# Designing a minibinder against a Rhodospirillales methyltransferase

The target is a methyltransferase from Rhodospirillales.

Target sequence: MSSHLLTWLKLWIRNPLRLGAIAPSSRELALAMARLVPIDGLGPVVELGGGTGVVTRGLLETGIAPDDLIVIERDPTLHALLRKQFPAVHVILGDATDLSHILAPMNLPPVRAVVSGLPLLSMSKPVQRKIVEEALKVMGQGGPLIQFTYGPFSPIARRHFGLVGRVAERVFANLPPASVWEYWQSRPV

Starting binder: MKPFFLFYKNSDVSFSILVFKKDGKIIFVDGDGNIKIFSSFDELKDFIKDYFRKNMSNFKDKDDFEEMLEDLLDFLKDFVKFVDQ

Backbone model:
């Protein structure tokens, strides 16, 4: 049909563009994640991988009290940036694989939700599993664990962890598109 | 026109696909450059199921494969709806 179409297809096939849109740099993605957090719930909200603070700001904008928000960041430079931006938020230098250990001395009630900006699919399988295990350990109602990913696939092996997962929202404005996943433990109440 | 490109690789399999819509048609391209054209998502869906079951027979965990396939199809359904807007 169109020679322009064939030329375009050859460019895409030969040059697999992995547009590294900085995750999660869009306000739309941050708000999509933040809207899944129960505003009137009890217990703190934990953010894993605060980055430059885009999701952190989204969580505050949707109504999470800063004193209820705990942000775990392993990078000392990003940690310092987050503390400067959000002095009322509990920004903790630490690794998400140690989450239950980090939180234990704080004597907190069960965590209301875990929101992850971590690039789980680029991590080793043991690290992914440990992060998910730690998140599930600290939550009192088995969820929600909120995770975004680029592309179509669940970043978390639902059957391995006994989870039910759904895509709550897709953000096609991103390149590549982002999907916001919500996970709950599948045990009946 | 926003195309969707997927590259997937694990220890068992590797594939790439490109999906986009042009002039009311859904166009699928595989990593070998084979092109298929569909008039509806339902046609694409039936093709994708057959294509992946035939071309990813090396995928060892069949339950994980079916879960991945369902996730891909759910994504493509939303993608086709999005690009119609």
């Amino acid at each position: 049909m169109s020679s322009h179409l064939l030329t375009w297809l050859k460019l895409w096939i030969r040059n697999p563009l992995r547009l590294g849109a900085i995750a999660p740099s869009s306000r739309e993605l941050a708000l999509a994640m933040a809207r899944l957090v129960p505003i009137d719930g009890l217990g703190p909200v934990v953010e894993l991988g605060g980055g430059t603070g885009v999701v952190t700001r989204g969580l505050l904008e949707t109504g999470i009290a800063p004193d209820d928000l705990i942000v775990i960041e392993r990078d000392p430079t990003l940690h310092a940036l987050l503390r400067k931006q959000f002095p009322a938020v509990h920004v903790i230098l630490g690794d998400a694989t140690d989450l239950s250990h980090i939180l234990a001395p704080m004597n907190l009630p069960p965590v209301r939700a875990v929101v992850s900006g971590l690039p789980l699919l680029s991590m080793s399988k043991p690290v992914q599993r440990k992060i998910v295990e730690e998140a599930l350990k600290v939550m009192g109602q088995g969820g929600p664990l909120i995770q975004f990913t680029y592309g179509p696939f669940s970043p978390i092996a639902r059957r391995h962890f006994g989870l039910v997962g759904r895509v709550a929202e897709r953000v096609f404005a991103n390149l590549p598109p982002a999907s916001v996943w919500e996970y709950w433990q599948s045990r009946p109440v | 026109m926003k195309p969707f490109f997927l590259f997937y690789k694990n220890s068992d399999v590797s594939f790439s696909i490109l999906v986009f819509k042009k002039d009311g048609k859904i166009i699928f391209v595989d990593g070998d450059g084979n092109i298929k054209i569909f008039s509806s998502f339902d046609e694409l869906k039936d093709f994708i199921k057959d294509y992946f079951r035939k071309n990813m027979s090396n995928f060892k965990d069949k339950d994980d494969f079916e879960e991945m396939l369902e996730d891909l199809l759910d994504f493509l359904k939303d993608f086709v709806k999005f690009v119609d807007q």

All structures and binding outcomes here are computed predictions, not measurements.

## The binder's sheet and second helix

Step 1. What is the predicted consequence of Val29Ile for target engagement?

Result: Probably no change, so the starting design stays. On the binder's third strand, isoleucine meets the target's Leu9 and Ile13 just as valine does, and its extra carbon seems to add little.

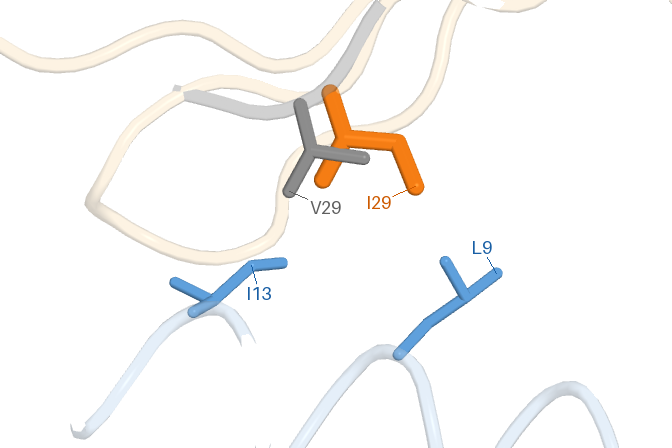
Val29Ile beside target Leu9 and Ile13, with the old side chain gray, the new one orange and target residues blue. Dashes in these pictures mark polar contacts in a single prediction; the text follows the consensus of the predictions, so the two can differ.

Step 2. Is Val29Ala/Leu72Thr/Asp74Leu predicted to be the better binder?

Result: No, predicted comparable, and it is not kept. Ala29 leaves the target's Leu9 and Ile13. In the second helix, Thr72 keeps target Pro152 but loses Phe153, while position 74 still only grazes Arg170. A new salt bridge from binder Asp63 to target Arg159 may offset the lost packing.

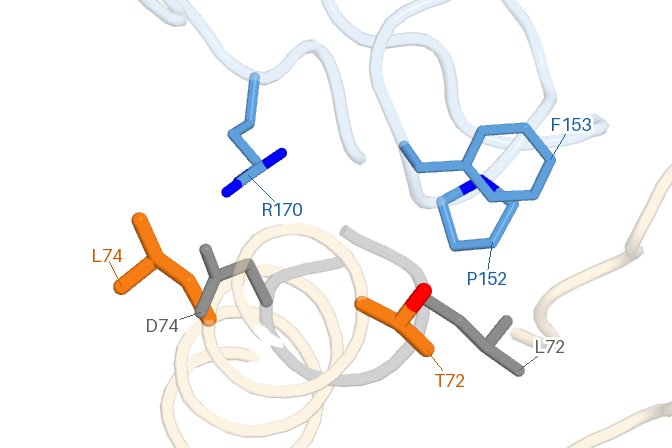
Leu72Thr and Asp74Leu with target Pro152, Phe153 and Arg170.

Step 3. Would Phe20Glu/Glu67Val/Asp78His bind less well than the best design so far?

Result: Yes, far less well in the model. On the second strand, Glu20 gives up phenylalanine's packing against target Leu5 and Leu9, a greasy surface ill suited to charge. Val67 and His78 lose the salt bridges to target Arg158 and Arg170, respectively. Any of these losses could contribute.

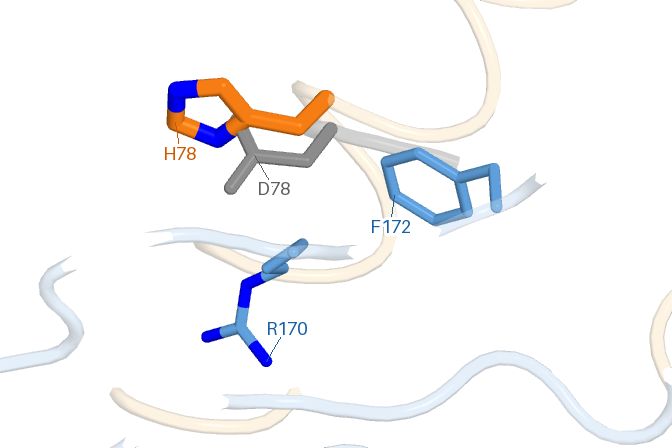
Asp78His with target Arg170 and Phe172.

Step 4. In the model, does Pro3Phe/Leu72Ile/Asp78Tyr tighten or loosen the complex?

Result: It loosens the modelled complex. Near the binder's N-terminus, Phe3 loses proline's contact with target Trp8, while Ile72 preserves leucine's contacts. Tyr78 lies against target Arg170 and Phe172 but has no charge to pair with the arginine. The binder also shifts, breaking its salt bridges to Arg159.

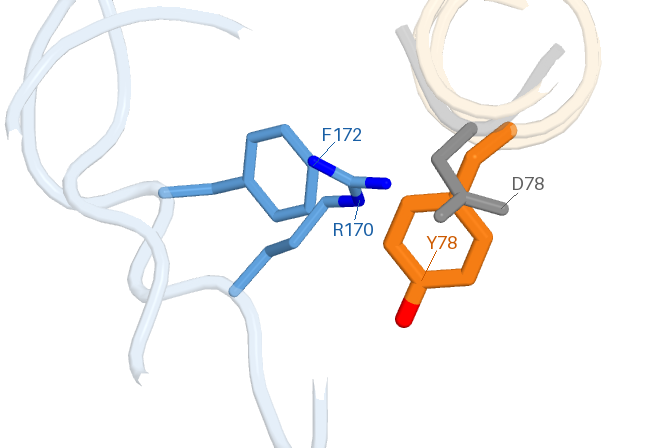
Asp78Tyr with target Arg170 and Phe172.

Step 5. Is Val29Trp/Asp64Glu/Asp71Phe better described as a stronger binder or a weaker one?

Result: A far weaker one by prediction, with no reliable placement on the target. Binder Asp71 originally rests against target Phe153 and Trp181 and pairs with Arg158. Phenylalanine cannot make that salt bridge, and Trp29 adds considerable bulk, but the individual effects are unresolved.

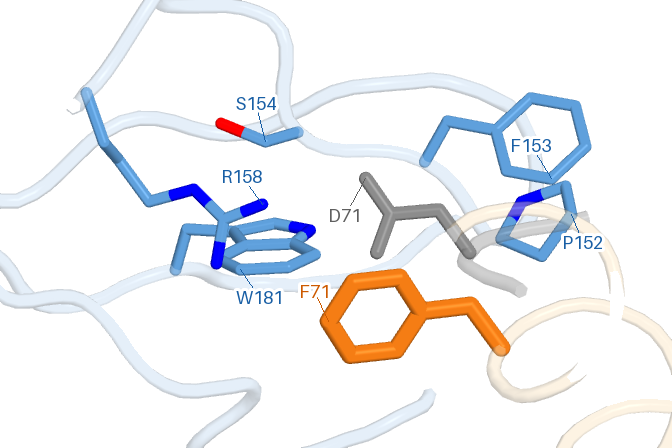
Asp71Phe with target Pro152, Phe153, Ser154, Arg158 and Trp181.

Step 6. Does Phe75Glu hurt or help predicted binding?

Result: It hurts greatly, and the model cannot dock the binder convincingly. From the second helix, Phe75 nestles among target Gly151, Pro152, Arg170, Phe172 and Pro177. This lone edit suggests that the largely nonpolar site needs a hydrophobic side chain, despite the nearby arginine.

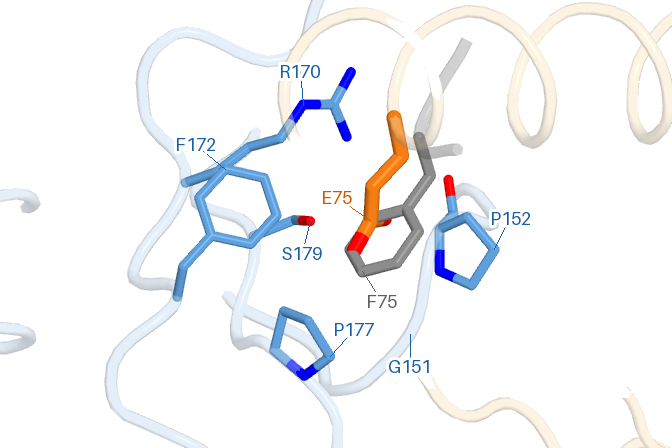
Phe75Glu with target Gly151, Pro152, Arg170, Phe172 and Pro177.

Step 7. What is the predicted consequence of Val29Ser/Asp71Thr/Phe82Trp for engagement?

Result: Probably weaker engagement. Ser29 leaves the target's Leu9 and Ile13, while Trp82, at the end of the second helix, keeps Phe172 and adds Ala173. Thr71 touches Pro152 and Phe153 but loses Trp181 and the Arg158 salt bridge, and the binder moves. Since shrinking residue 29 was tolerated in step 2, position 71 is a plausible cause.

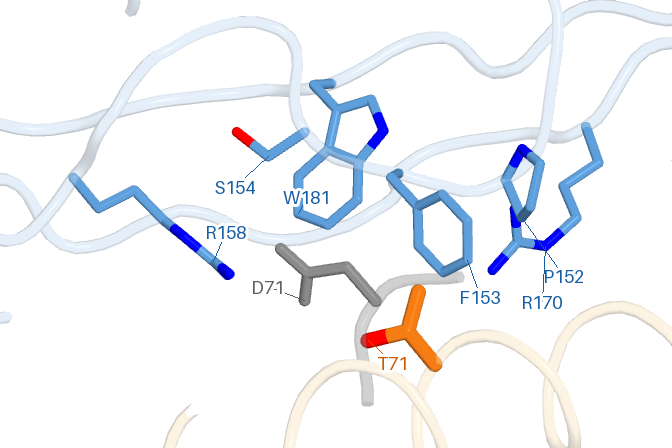
Asp71Thr with target Pro152, Phe153, Arg158 and Trp181.

## Around the target's Ala157 and Phe172

Step 8. Is Asp64Leu predicted to be the better binder?

Result: Yes, predicted better, and it becomes the best design so far. Early in the second helix, Leu64 trades a salt bridge to target Arg159 for a light touch on Ala157. Binder Asp61 also releases Arg159, but Asp63 takes over, and Glu67 gains a hydrogen bond to the backbone of target Arg158. Thinning this cluster of acids may let the others settle more favorably.

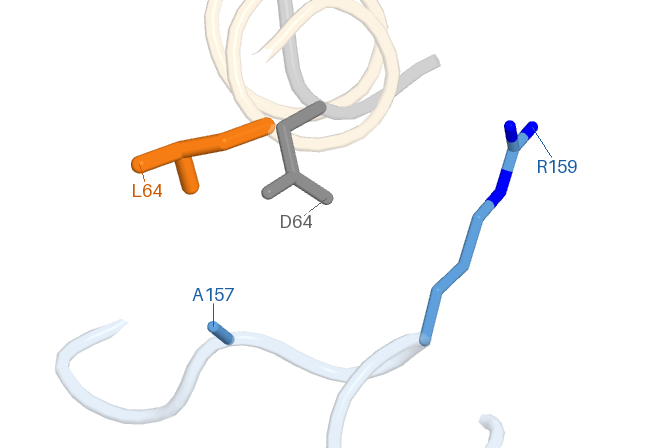
Asp64Leu with target Ala157 and Arg159.

Step 9. Would Leu18Tyr/Leu64Phe/Phe82Ala bind less well than the best design so far?

Result: Yes, it is expected to bind far less well. On the second strand, Tyr18 moves from the target's Leu9 to Trp12 and Pro16, and binder Phe5 loses Trp12, perhaps crowded out. Phe64 finds no lasting contact, and binder Glu67 loses its backbone hydrogen bond. Ala82 still reaches target Phe172, though with a much smaller side chain.

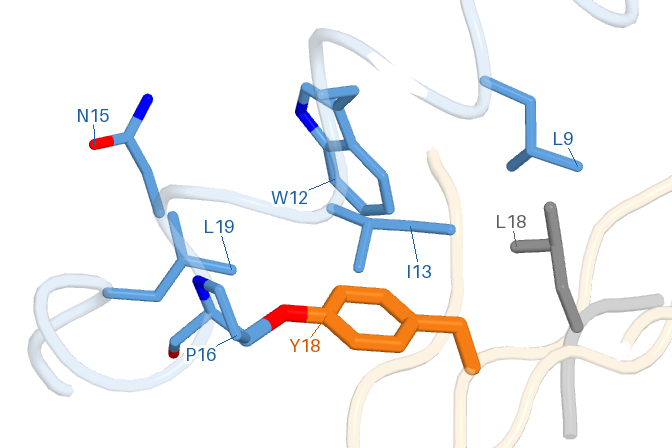
Leu18Tyr with target Leu9, Trp12 and Pro16.

Step 10. In the model, does Lys2Leu/Leu64Phe/Asp74Tyr tighten or loosen the complex?

Result: It loosens the modelled complex. In the N-terminal loop, Leu2 brushes target Leu175 instead of Phe172, Ala173 and Asn174. Phe64 rests against Ala157, and Tyr74 reaches Val167. These added contacts do not account for the decline.

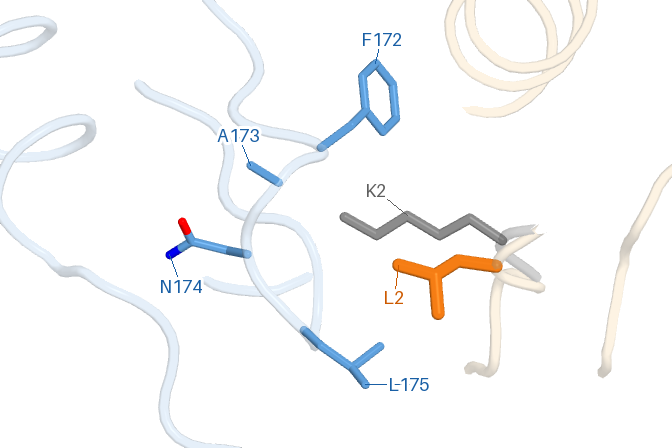
Lys2Leu with target Phe172, Ala173, Asn174 and Leu175.

Step 11. Is Arg53Lys/Asp74Asn/Phe82Tyr better described as a stronger binder or a weaker one?

Result: A stronger one by prediction, and all three edits carry forward. Position 53, in the first helix, stays off the target. Asn74 grazes target Arg170 as aspartate did, and Tyr82 preserves the aromatic contact with Phe172. With the contacts essentially unchanged, the gain is unexplained.

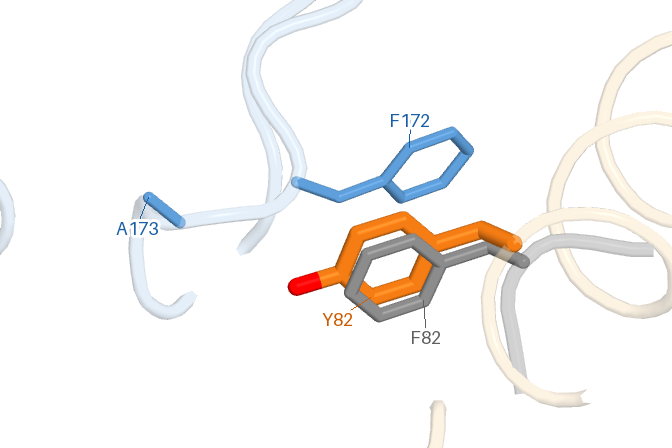
Phe82Tyr with target Phe172 and Ala173.

## The binder's strands and helix ends

Step 12. Does Ser16Thr hurt or help predicted binding?

Result: It hurts. On the second strand, threonine presses against target Ile13, which serine only skims. Binder Phe5 gains target Leu175 and Pro176, while binder Phe4 loses Pro152. The added methyl may nudge the sheet into a less favorable fit.

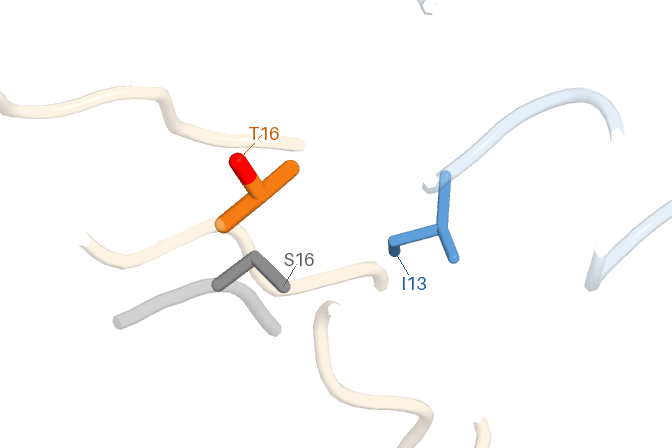
Ser16Thr beside target Ile13.

Step 13. What is the predicted consequence of Leu18Ala/Asp78Phe/Phe79Leu for engagement?

Result: Probably much weaker engagement. Ala18 loses the target's Trp12, and Phe78 keeps its neighbors but forfeits the Arg170 salt bridge. Leu79 leaves target Phe172, as do binder Phe75 and Tyr82. Dismantling this aromatic cluster likely contributes, though no edit is tested alone.

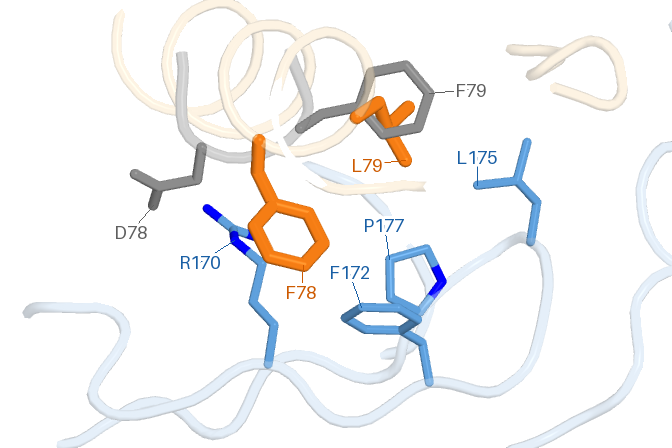
Asp78Phe and Phe79Leu with target Arg170, Phe172 and Pro177.

Step 14. Is Asp30Phe/Asp63Trp/Tyr82Met predicted to be the better binder?

Result: No, predicted far worse. Phe30, on the third strand, only skims target Ile13, and Met82 keeps Phe172. Trp63 spreads over Ala157, Arg159 and His160 but cannot form aspartate's salt bridge to Arg159. The binder shifts, and its Asp61 loses a hydrogen bond to His160, suggesting that this polar edge suits an acid better than a bulky ring.

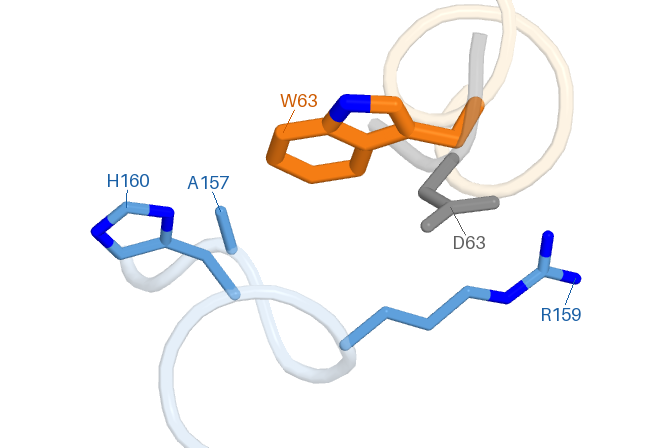
Asp63Trp with target Ala157, Arg159 and His160.

Step 15. Would Lys2Leu/Ser16Ala/Asp71Thr bind less well than the best design so far?

Result: Yes, far less well in the model. Leu2 again brushes target Leu175, and Ala16 leaves Ile13. Thr71 loses Trp181, the Arg158 salt bridge and a hydrogen bond to the Ser154 backbone. As in step 7, the binder moves, and here its Asp61 and Glu67 also lose their hydrogen bonds. The repeated shift suggests that Asp71 helps position the helix.

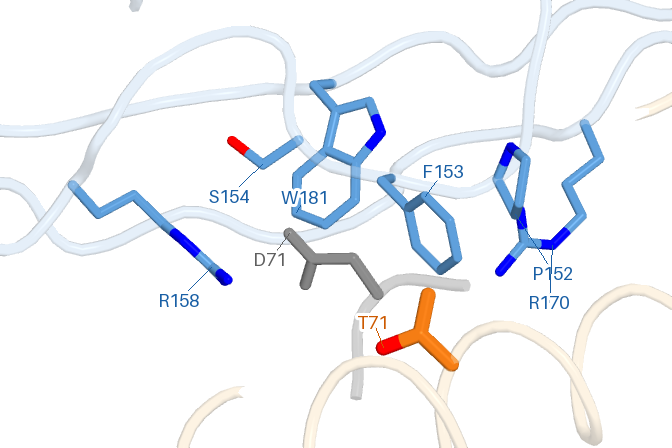
Asp71Thr with target Phe153, Ser154, Arg158 and Trp181.

Step 16. In the model, does Lys2Met/Phe4Gln/Gly31Ile tighten or loosen the complex?

Result: It tightens the modelled complex, and all three edits are kept. Met2 settles against target Ala173. On the first strand, Gln4 exchanges phenylalanine's contact with Pro152 for packing against Phe172 and Pro177, and hydrogen-bonds to the Phe172 backbone. Ile31, in a loop, stays off the target. Glutamine's amide plausibly suits the exposed backbone, but the credit cannot be divided.

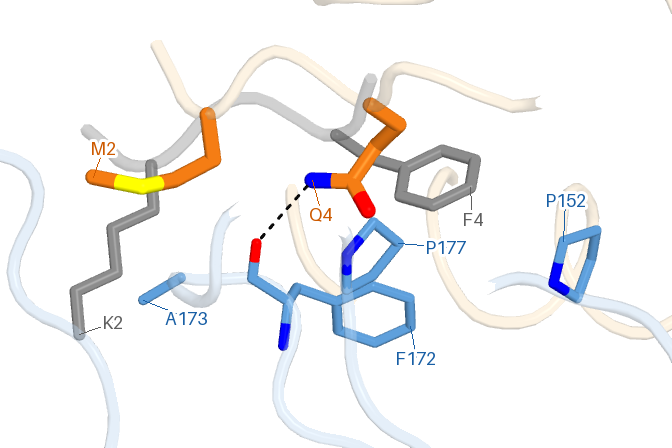
Phe4Gln and Lys2Met with target Pro152, Phe172, Ala173 and Pro177.

Step 17. Is Tyr82Met better described as a stronger binder or a weaker one?

Result: Neither; it is predicted to bind equivalently, so Tyr82 stays. Methionine also lies against target Phe172, suggesting that a ring is optional here and that the decline in step 14 owes more to the other edits.

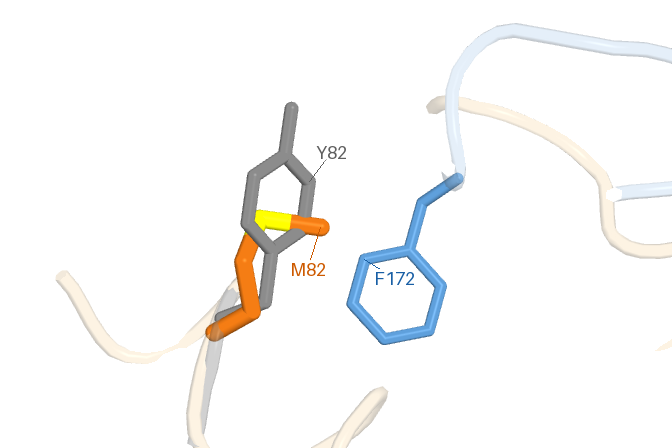
Tyr82Met beside target Phe172.

## What this target wants from a binder

The best design overall comes from step 16 and is predicted to bind far better than the start, with a confidently modelled interface. It carries Lys2Met/Phe4Gln/Gly31Ile/Arg53Lys/Asp64Leu/Asp74Asn/Phe82Tyr.

Final binder: MMPQFLFYKNSDVSFSILVFKKDGKIIFVDIDGNIKIFSSFDELKDFIKDYFKKNMSNFKDKDLFEEMLEDLLNFLKDFVKYVDQ

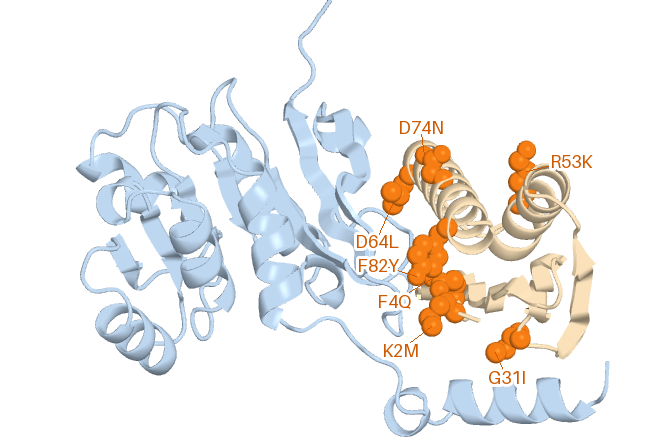
The final complex, with the target pale blue, the binder pale orange and side chains that differ from the start as orange spheres.

The predictions favor a hydrophobic helix face against the target's Pro152, Phe153, Phe172 and Pro177. Binder Phe75 is the clearest anchor, supported by Leu72, Phe79 and a sizeable side chain such as tyrosine or methionine at 82.

Around that core, they favor binder acids: Asp71 and Glu67 near target Arg158, Asp78 at Arg170, and Asp63 near Arg159. The evidence for these comes from combined edits. Position 64 is the exception, where leucine alone improves predicted binding.

On the binder's sheet, the predictions favor hydrophobic Phe5, Leu18 and Phe20 against target Leu9, Trp12 and Ile13, and the pairing of Met2 and Gln4 near target Phe172 and Ala173. They disfavor glutamate at 75, threonine at 16, and designs that replace the acids at 63, 71 or 78, even when the replacement adds packing.